Interviewer: How does a binder grip a surface where hydrophobic side chains lie among charges of both signs? That is the problem at this mostly helical site on an archaeal sulfurtransferase of the TusA family.

The target sequence is: MADEELDVKGLTCPGPLVETRKKLKRMEVGATLLIRGDHAPSKKEVPETLAELGHEVISVTEDAGAWEVVVKKKV

The starting nanobody is: QVQLQESGGGLVQAGGSLRLSCAASGRTSRIKLIGWFRQAPGKEREFVATVGWSIDKTVYADFVKGRFTLSRDNAKNMVYLQMNSLKPEDTAVYYCGAGLILDFEGFREDADYWGQGTQVTVSS

The two are predicted to dock like this:
Amino acid sequence: MADEELDVKGLTCPGPLVETRKKLKRMEVGATLLIRGDHAPSKKEVPETLAELGHEVISVTEDAGAWEVVVKKKV
Amino acid sequence: QVQLQESGGGLVQAGGSLRLSCAASGRTSRIKLIGWFRQAPGKEREFVATVGWSIDKTVYADFVKGRFTLSRDNAKNMVYLQMNSLKPEDTAVYYCGAGLILDFEGFREDADYWGQGTQVTVSS
């Protein structure tokens, strides 16, 4: 169970990343965030960018046109 | 990993001009925004200007008032800040910054990668 959740369905690039960064800024280091979206290009871009920013990507899953990313805030 | 190297700082008299350069290297294909910030002694770092790495959109801080022009050379992975009509209050360390997210508003607050800075001193 993630500590926080964020729903970015309906947003296209760069919306999912913009909202994720805003959410992560308000979280404690070490907390986990579940991100749910449905913009296909963002399924790859979100976890890749969060990893480059220094966070830990725990999982990336997809089901029926939606995706979920779980990330742990490291910085 | 992105590395940024600034150059072109120095001492100039008020009313003068300087051109700052920023060379980007490493995983430059991941950059979405690149730009300039500055920090004067005893003050917080403040945004100066940014441009999209792959899109033709440029944003300037209000204090620029047309005095500075940001340009880029994609073939050389270079970004330039032409600073004209310099004032003593422009004295600061100027930093090149790069962002991984195409978010102009977020970039005004912070960048993801930073150069080491180059000193600009404007004397009266």

Designer: It has to cover the nonpolar patches while giving partners to the charges it buries. This nanobody starts with CDR1 arginines at the acidic side of the site, and CDR3 reaching across the hydrophobic and basic parts. Numbering is sequential along each chain and follows no antibody scheme. All the structures and binding effects we discuss are computed predictions, and none is measured.

Interviewer: The first trial substitutes D to G at position 112, in CDR3. The aspartate forms a salt bridge with target R21 and rests against target L53. What happens?

Designer: The variant is far less likely to bind, by the model, and has no reliable placement on the target. Glycine removes the charge pair and may also loosen the loop.

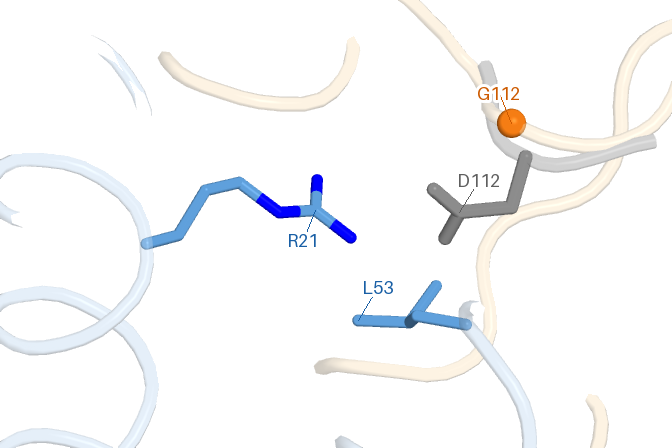
Binder D to G at position 112, overlaid on the earlier pose, with the old side chain gray, the new residue orange, and target R21 and L53 blue. Throughout, dashed lines are the polar contacts of just the one model drawn; only those that persist from model to model count as bonds in the text.

Interviewer: Back on the starting design, what about R to K at position 30 with D to L at position 103? R30, in CDR1, touches target E48, hydrogen-bonds to T49 and pairs with E52. D103, in CDR3, lies against target V18.

Designer: By the model, binding is much less likely, with no clear pose. Lysine may not reproduce arginine's hydrogen bonds, but either substitution could be responsible.

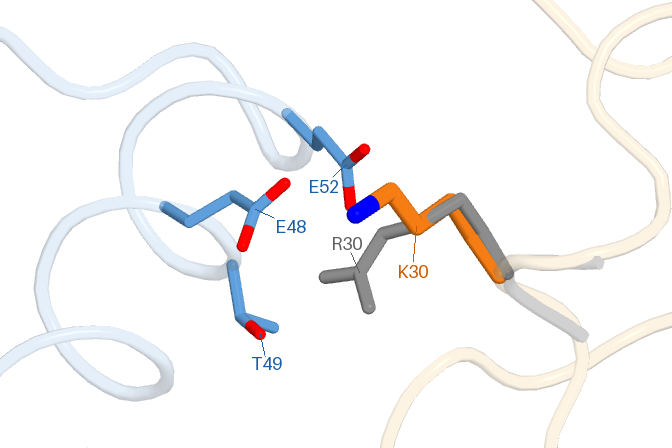
Binder R to K at position 30, overlaid on the earlier pose, with target E48, T49 and E52.

Interviewer: Next come L to Q at position 102 and D to S at position 103, where the old residues meet target P14 and V18, respectively.

Designer: The model finds this pair far less likely to bind and cannot place it confidently. Glutamine may suit the nonpolar proline ring poorly, or serine may be an inadequate replacement for aspartate.

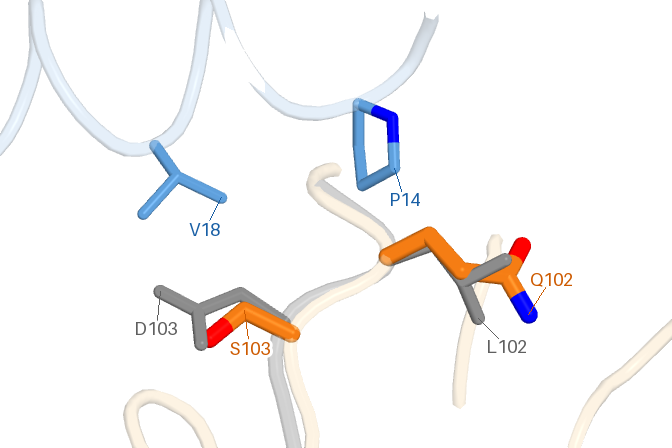
Binder L to Q at position 102 and D to S at position 103, with target P14 and V18.

Interviewer: And I to V at position 101 with L to Y at position 102? The isoleucine sits against target L17 and R21, the leucine against P14.

Designer: That design is less likely to bind, by the model, though the drop is smaller than the preceding ones. Its contacts are uncertain. Valine may leave a gap, or tyrosine may fit awkwardly.

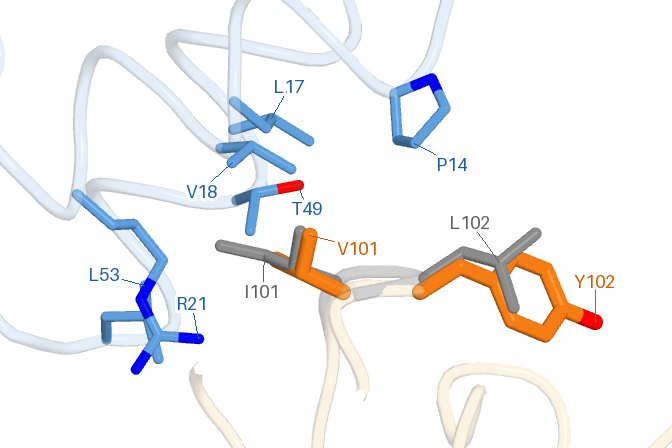
Binder I to V at position 101 and L to Y at position 102, with target P14, L17, V18, R21, T49 and L53.

Interviewer: Suppose I to V at position 101 comes instead with D to I at position 103, the neighbor of target V18.

Designer: Predicted binding becomes far less likely, and no dependable pose emerges. A hydrophobic residue beside valine sounds reasonable, but this pair cannot separate losing the aspartate from shortening the isoleucine.

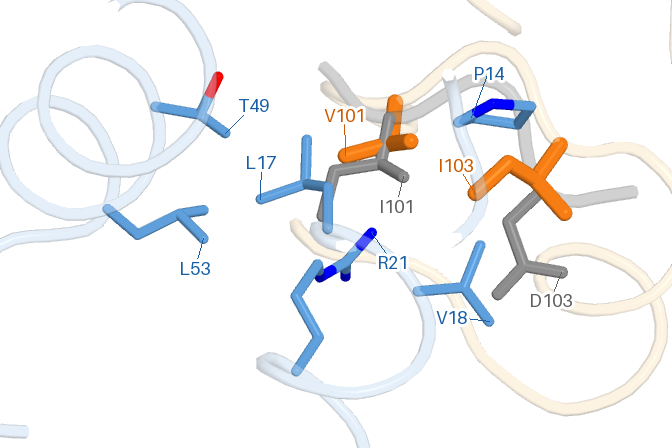
Binder I to V at position 101 and D to I at position 103, with target P14, L17, V18, R21, T49 and L53.

Interviewer: What does I to S at position 101 do alone, at that contact with target L17 and R21?

Designer: It leaves the nanobody much less likely to bind, by the model, and without a settled position. Small, polar serine probably cannot cover the leucine and the arginine's hydrocarbon stem.

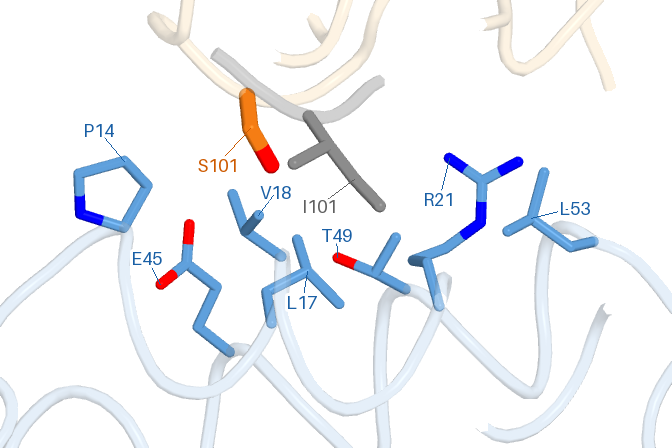
Binder I to S at position 101, with target P14, L17, V18, R21, E45, T49 and L53.

Interviewer: How about L to F at position 102, where leucine leans on target P14?

Designer: The model considers it about as likely to bind, so the start remains the best design so far. Phenylalanine only grazes P14, and binder R30 loses its contact with target E48. The ring seems tolerated without adding useful packing.

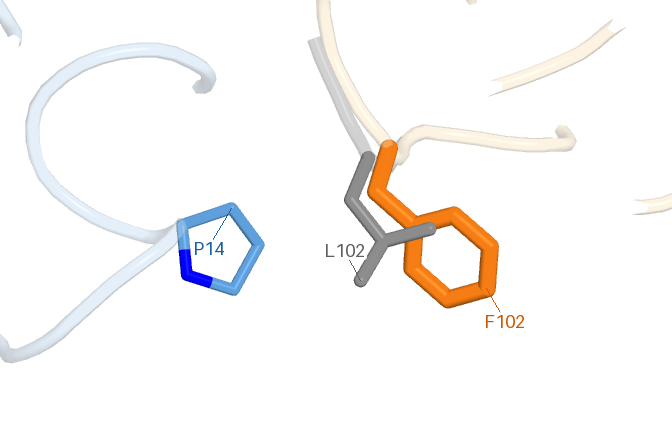
Binder L to F at position 102, with target P14.

Interviewer: Further along CDR3, a trial combines E to R at position 109 and Y to F at position 113. The glutamate pairs with target K25, while the tyrosine just brushes target E52.

Designer: The predicted likelihood of binding is essentially unchanged, and neither substitution is kept. Binder R109 finds no lasting partner, and F113 still skims target E52. The lost salt bridge appears dispensable, at least in this combination.

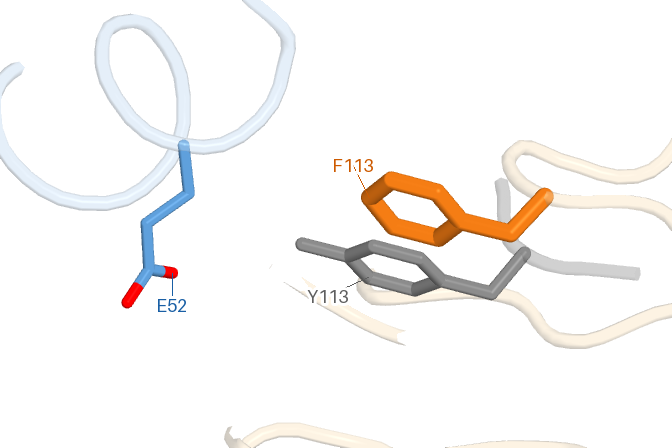
Binder Y to F at position 113, with target E52.

Interviewer: Also in CDR3, take L to I at position 100 with G to E at position 106. The leucine contacts target E52 and L53, and the glycine has no consistent contact.

Designer: This variant is more likely to bind, by the model, and becomes the best design so far, with both substitutions carried forward. Binder I100 keeps the old neighbors and adds target T49, while binder E106 forms a salt bridge with target K25. Closer packing, the charge pair or both could explain the gain.

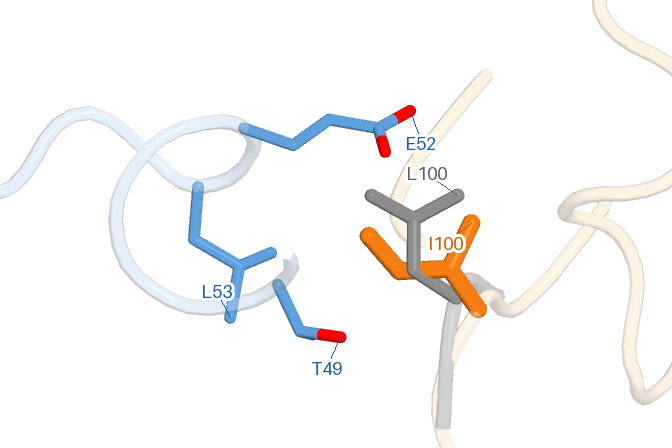
Binder L to I at position 100, with target T49, E52 and L53.

Interviewer: In that design, binder I101 nestles among target L17, V18, R21 and T49. What follows from I to F at position 101?

Designer: Binding is far less likely in the prediction, and the pose is unresolved. Phenylalanine is hydrophobic too, so I suspect its size or flat shape is the obstacle.

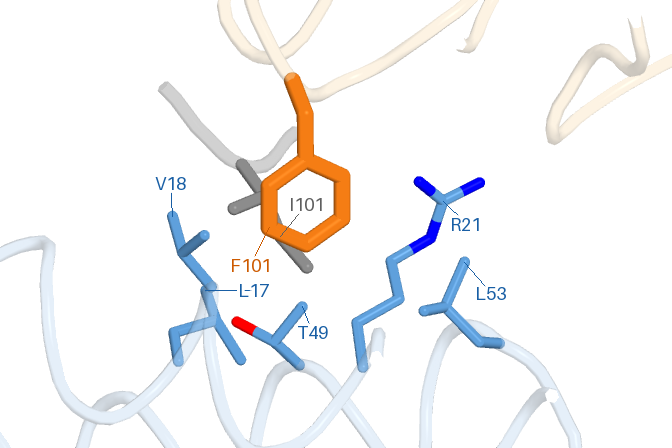
Binder I to F at position 101, with target L17, V18, R21, T49 and L53.

Interviewer: Then comes R to H at position 30. Here the arginine has a hydrogen bond to target T49 and a salt bridge to E52.

Designer: By the model, this one is much less likely to bind, with no trustworthy arrangement. Histidine is shorter and mostly neutral, so it probably cannot serve both partners.

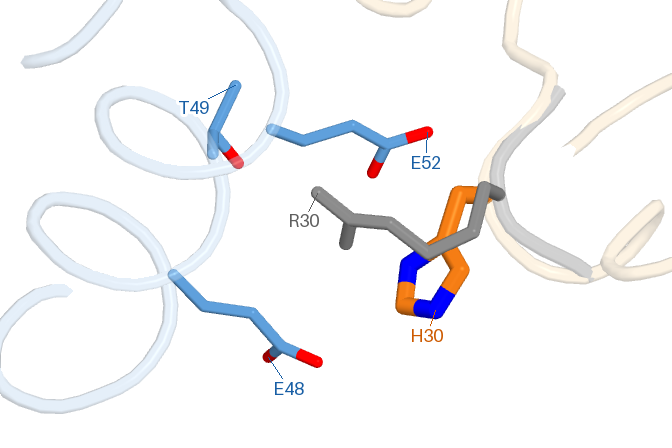
Binder R to H at position 30, overlaid on the earlier pose, with target E48, T49 and E52.

Interviewer: What of D to F at position 112? The aspartate still pairs with target R21 and touches L53.

Designer: The model makes binding far less likely and offers no firm pose. Neither glycine nor a large ring replaces this aspartate, which suggests that its charge matters.

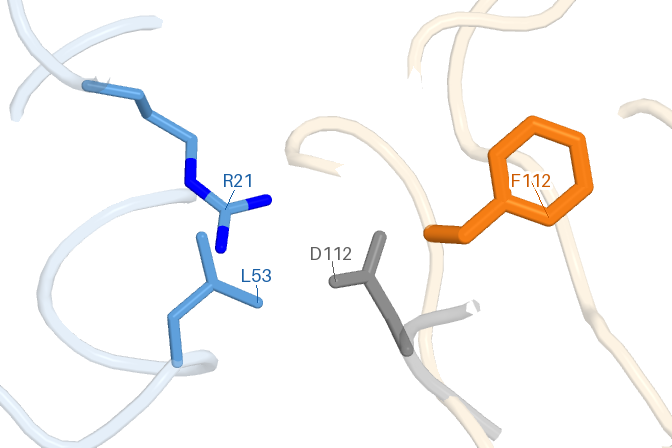
Binder D to F at position 112, with target R21 and L53.

Interviewer: In CDR1, consider R to K at position 27. That arginine pairs with target E52 at the start, but hardly reaches it in the best design so far.

Designer: The lysine variant is far less likely to bind, by the model. Yet it forms a salt bridge with target E52, so the contacts do not explain the result.

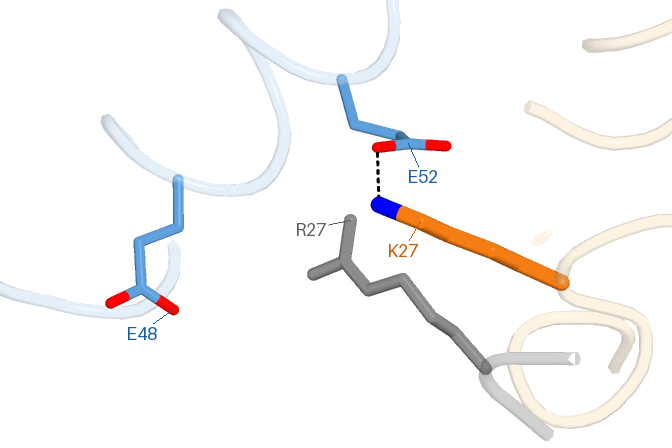
Binder R to K at position 27, with target E48 and E52.

Interviewer: And I to H at position 101, amid target L17, V18, R21 and T49?

Designer: The prediction is a design much less likely to bind, with its placement in doubt. Taken with serine and phenylalanine, histidine suggests that this spot needs both nonpolar character and isoleucine's shape.

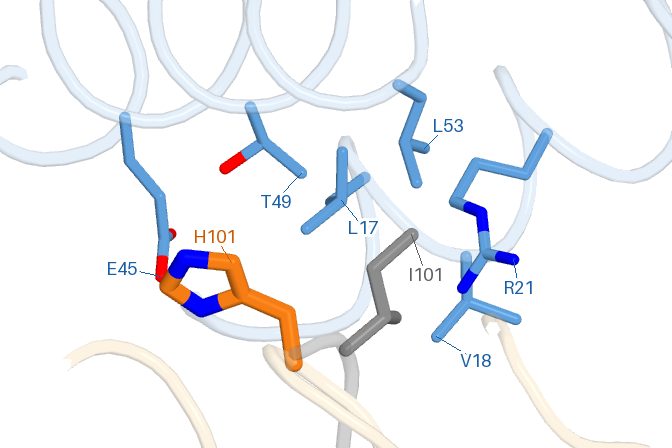
Binder I to H at position 101, with target L17, V18, R21, E45, T49 and L53.

Interviewer: What about E to W at position 106, where the glutamate has its salt bridge with target K25?

Designer: That nanobody is far more likely to bind, by the model, and is now the best design so far. Tryptophan lies against target R21 and K25. Its broad ring can cover their hydrocarbon stems and may attract their charges through cation–pi interactions, plausibly offering more than an exposed salt bridge.

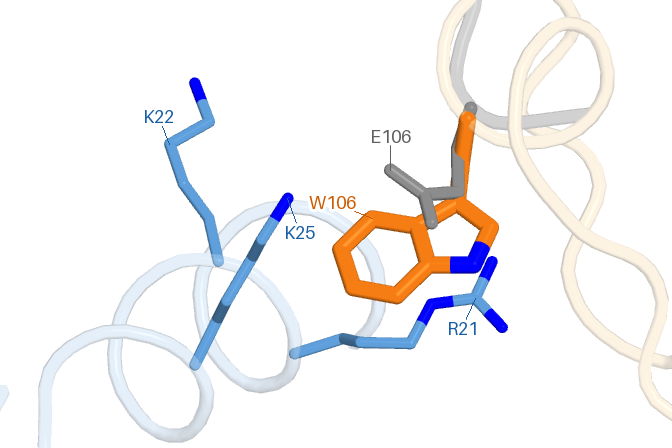
Binder E to W at position 106, with target R21, K22 and K25.

Interviewer: With tryptophan retained, a trial joins R to K at position 30 and D to N at position 103. The arginine engages target T49 and E52, and the aspartate meets V18.

Designer: Together they make predicted binding far less likely, leaving no convincing pose. Lysine changes the hydrogen-bonding geometry and asparagine removes a charge, and either might account for it.

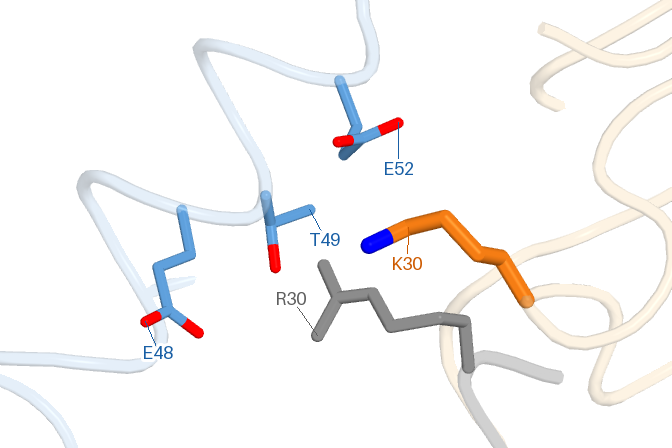
Binder R to K at position 30, with target E48, T49 and E52.

Interviewer: And D to T at position 103 by itself, at the contact with target V18?

Designer: It is much less likely to bind, by the model. Threonine still touches V18, but binder L102 loses contact with target P14. The aspartate may help hold the loop in shape for its neighbor.

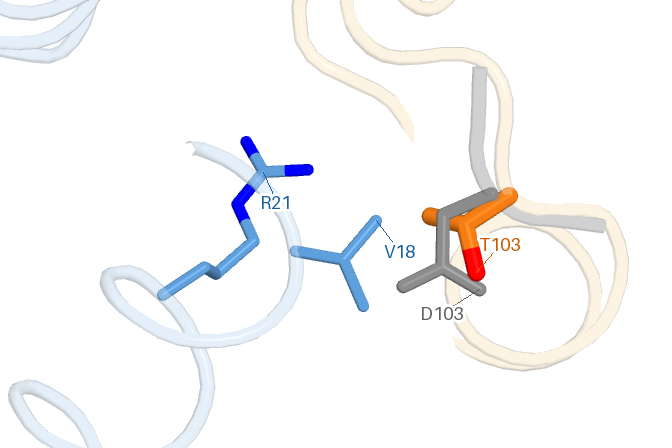
Binder D to T at position 103, with target V18 and R21.

Interviewer: Which design is best overall?

Designer: The one with L to I at position 100 and G to W at position 106, relative to the start. By the model, it is far more likely to bind than the starting nanobody, and its interface is confidently predicted.

Its sequence is: QVQLQESGGGLVQAGGSLRLSCAASGRTSRIKLIGWFRQAPGKEREFVATVGWSIDKTVYADFVKGRFTLSRDNAKNMVYLQMNSLKPEDTAVYYCGAGIILDFEWFREDADYWGQGTQVTVSS

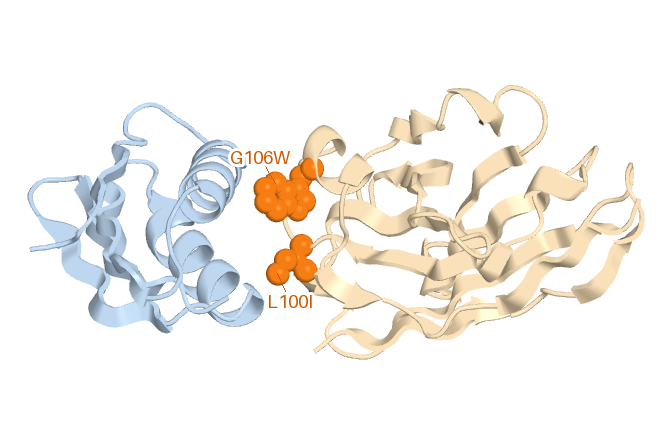
The whole final complex, with the target pale blue, the binder pale orange and side chains that differ from the start as orange spheres.

Interviewer: So what does this target want from a binder?

Designer: The predictions favor branched hydrophobic side chains in the middle: binder I101 among target L17, V18, R21 and T49, and binder I100 against target T49, E52 and L53, although no trial isolates the benefit of I100. Target P14 accepts leucine or phenylalanine at binder position 102. Over target R21 and K25, tryptophan at binder position 106 is strongly preferred to glutamate.

Around that center, they favor keeping binder R30 for target T49 and E52, binder D112 for target R21, and binder D103 beside target V18. Arginine is also preferred to lysine at binder position 27, and it pairs with target E48 in the final complex, where binder Y113 hydrogen-bonds to target E52.

They argue against small polar residues or rings at binder position 101, against replacing the aspartates at 103 and 112, and against assuming that lysine can stand in for a CDR1 arginine because its charge is the same.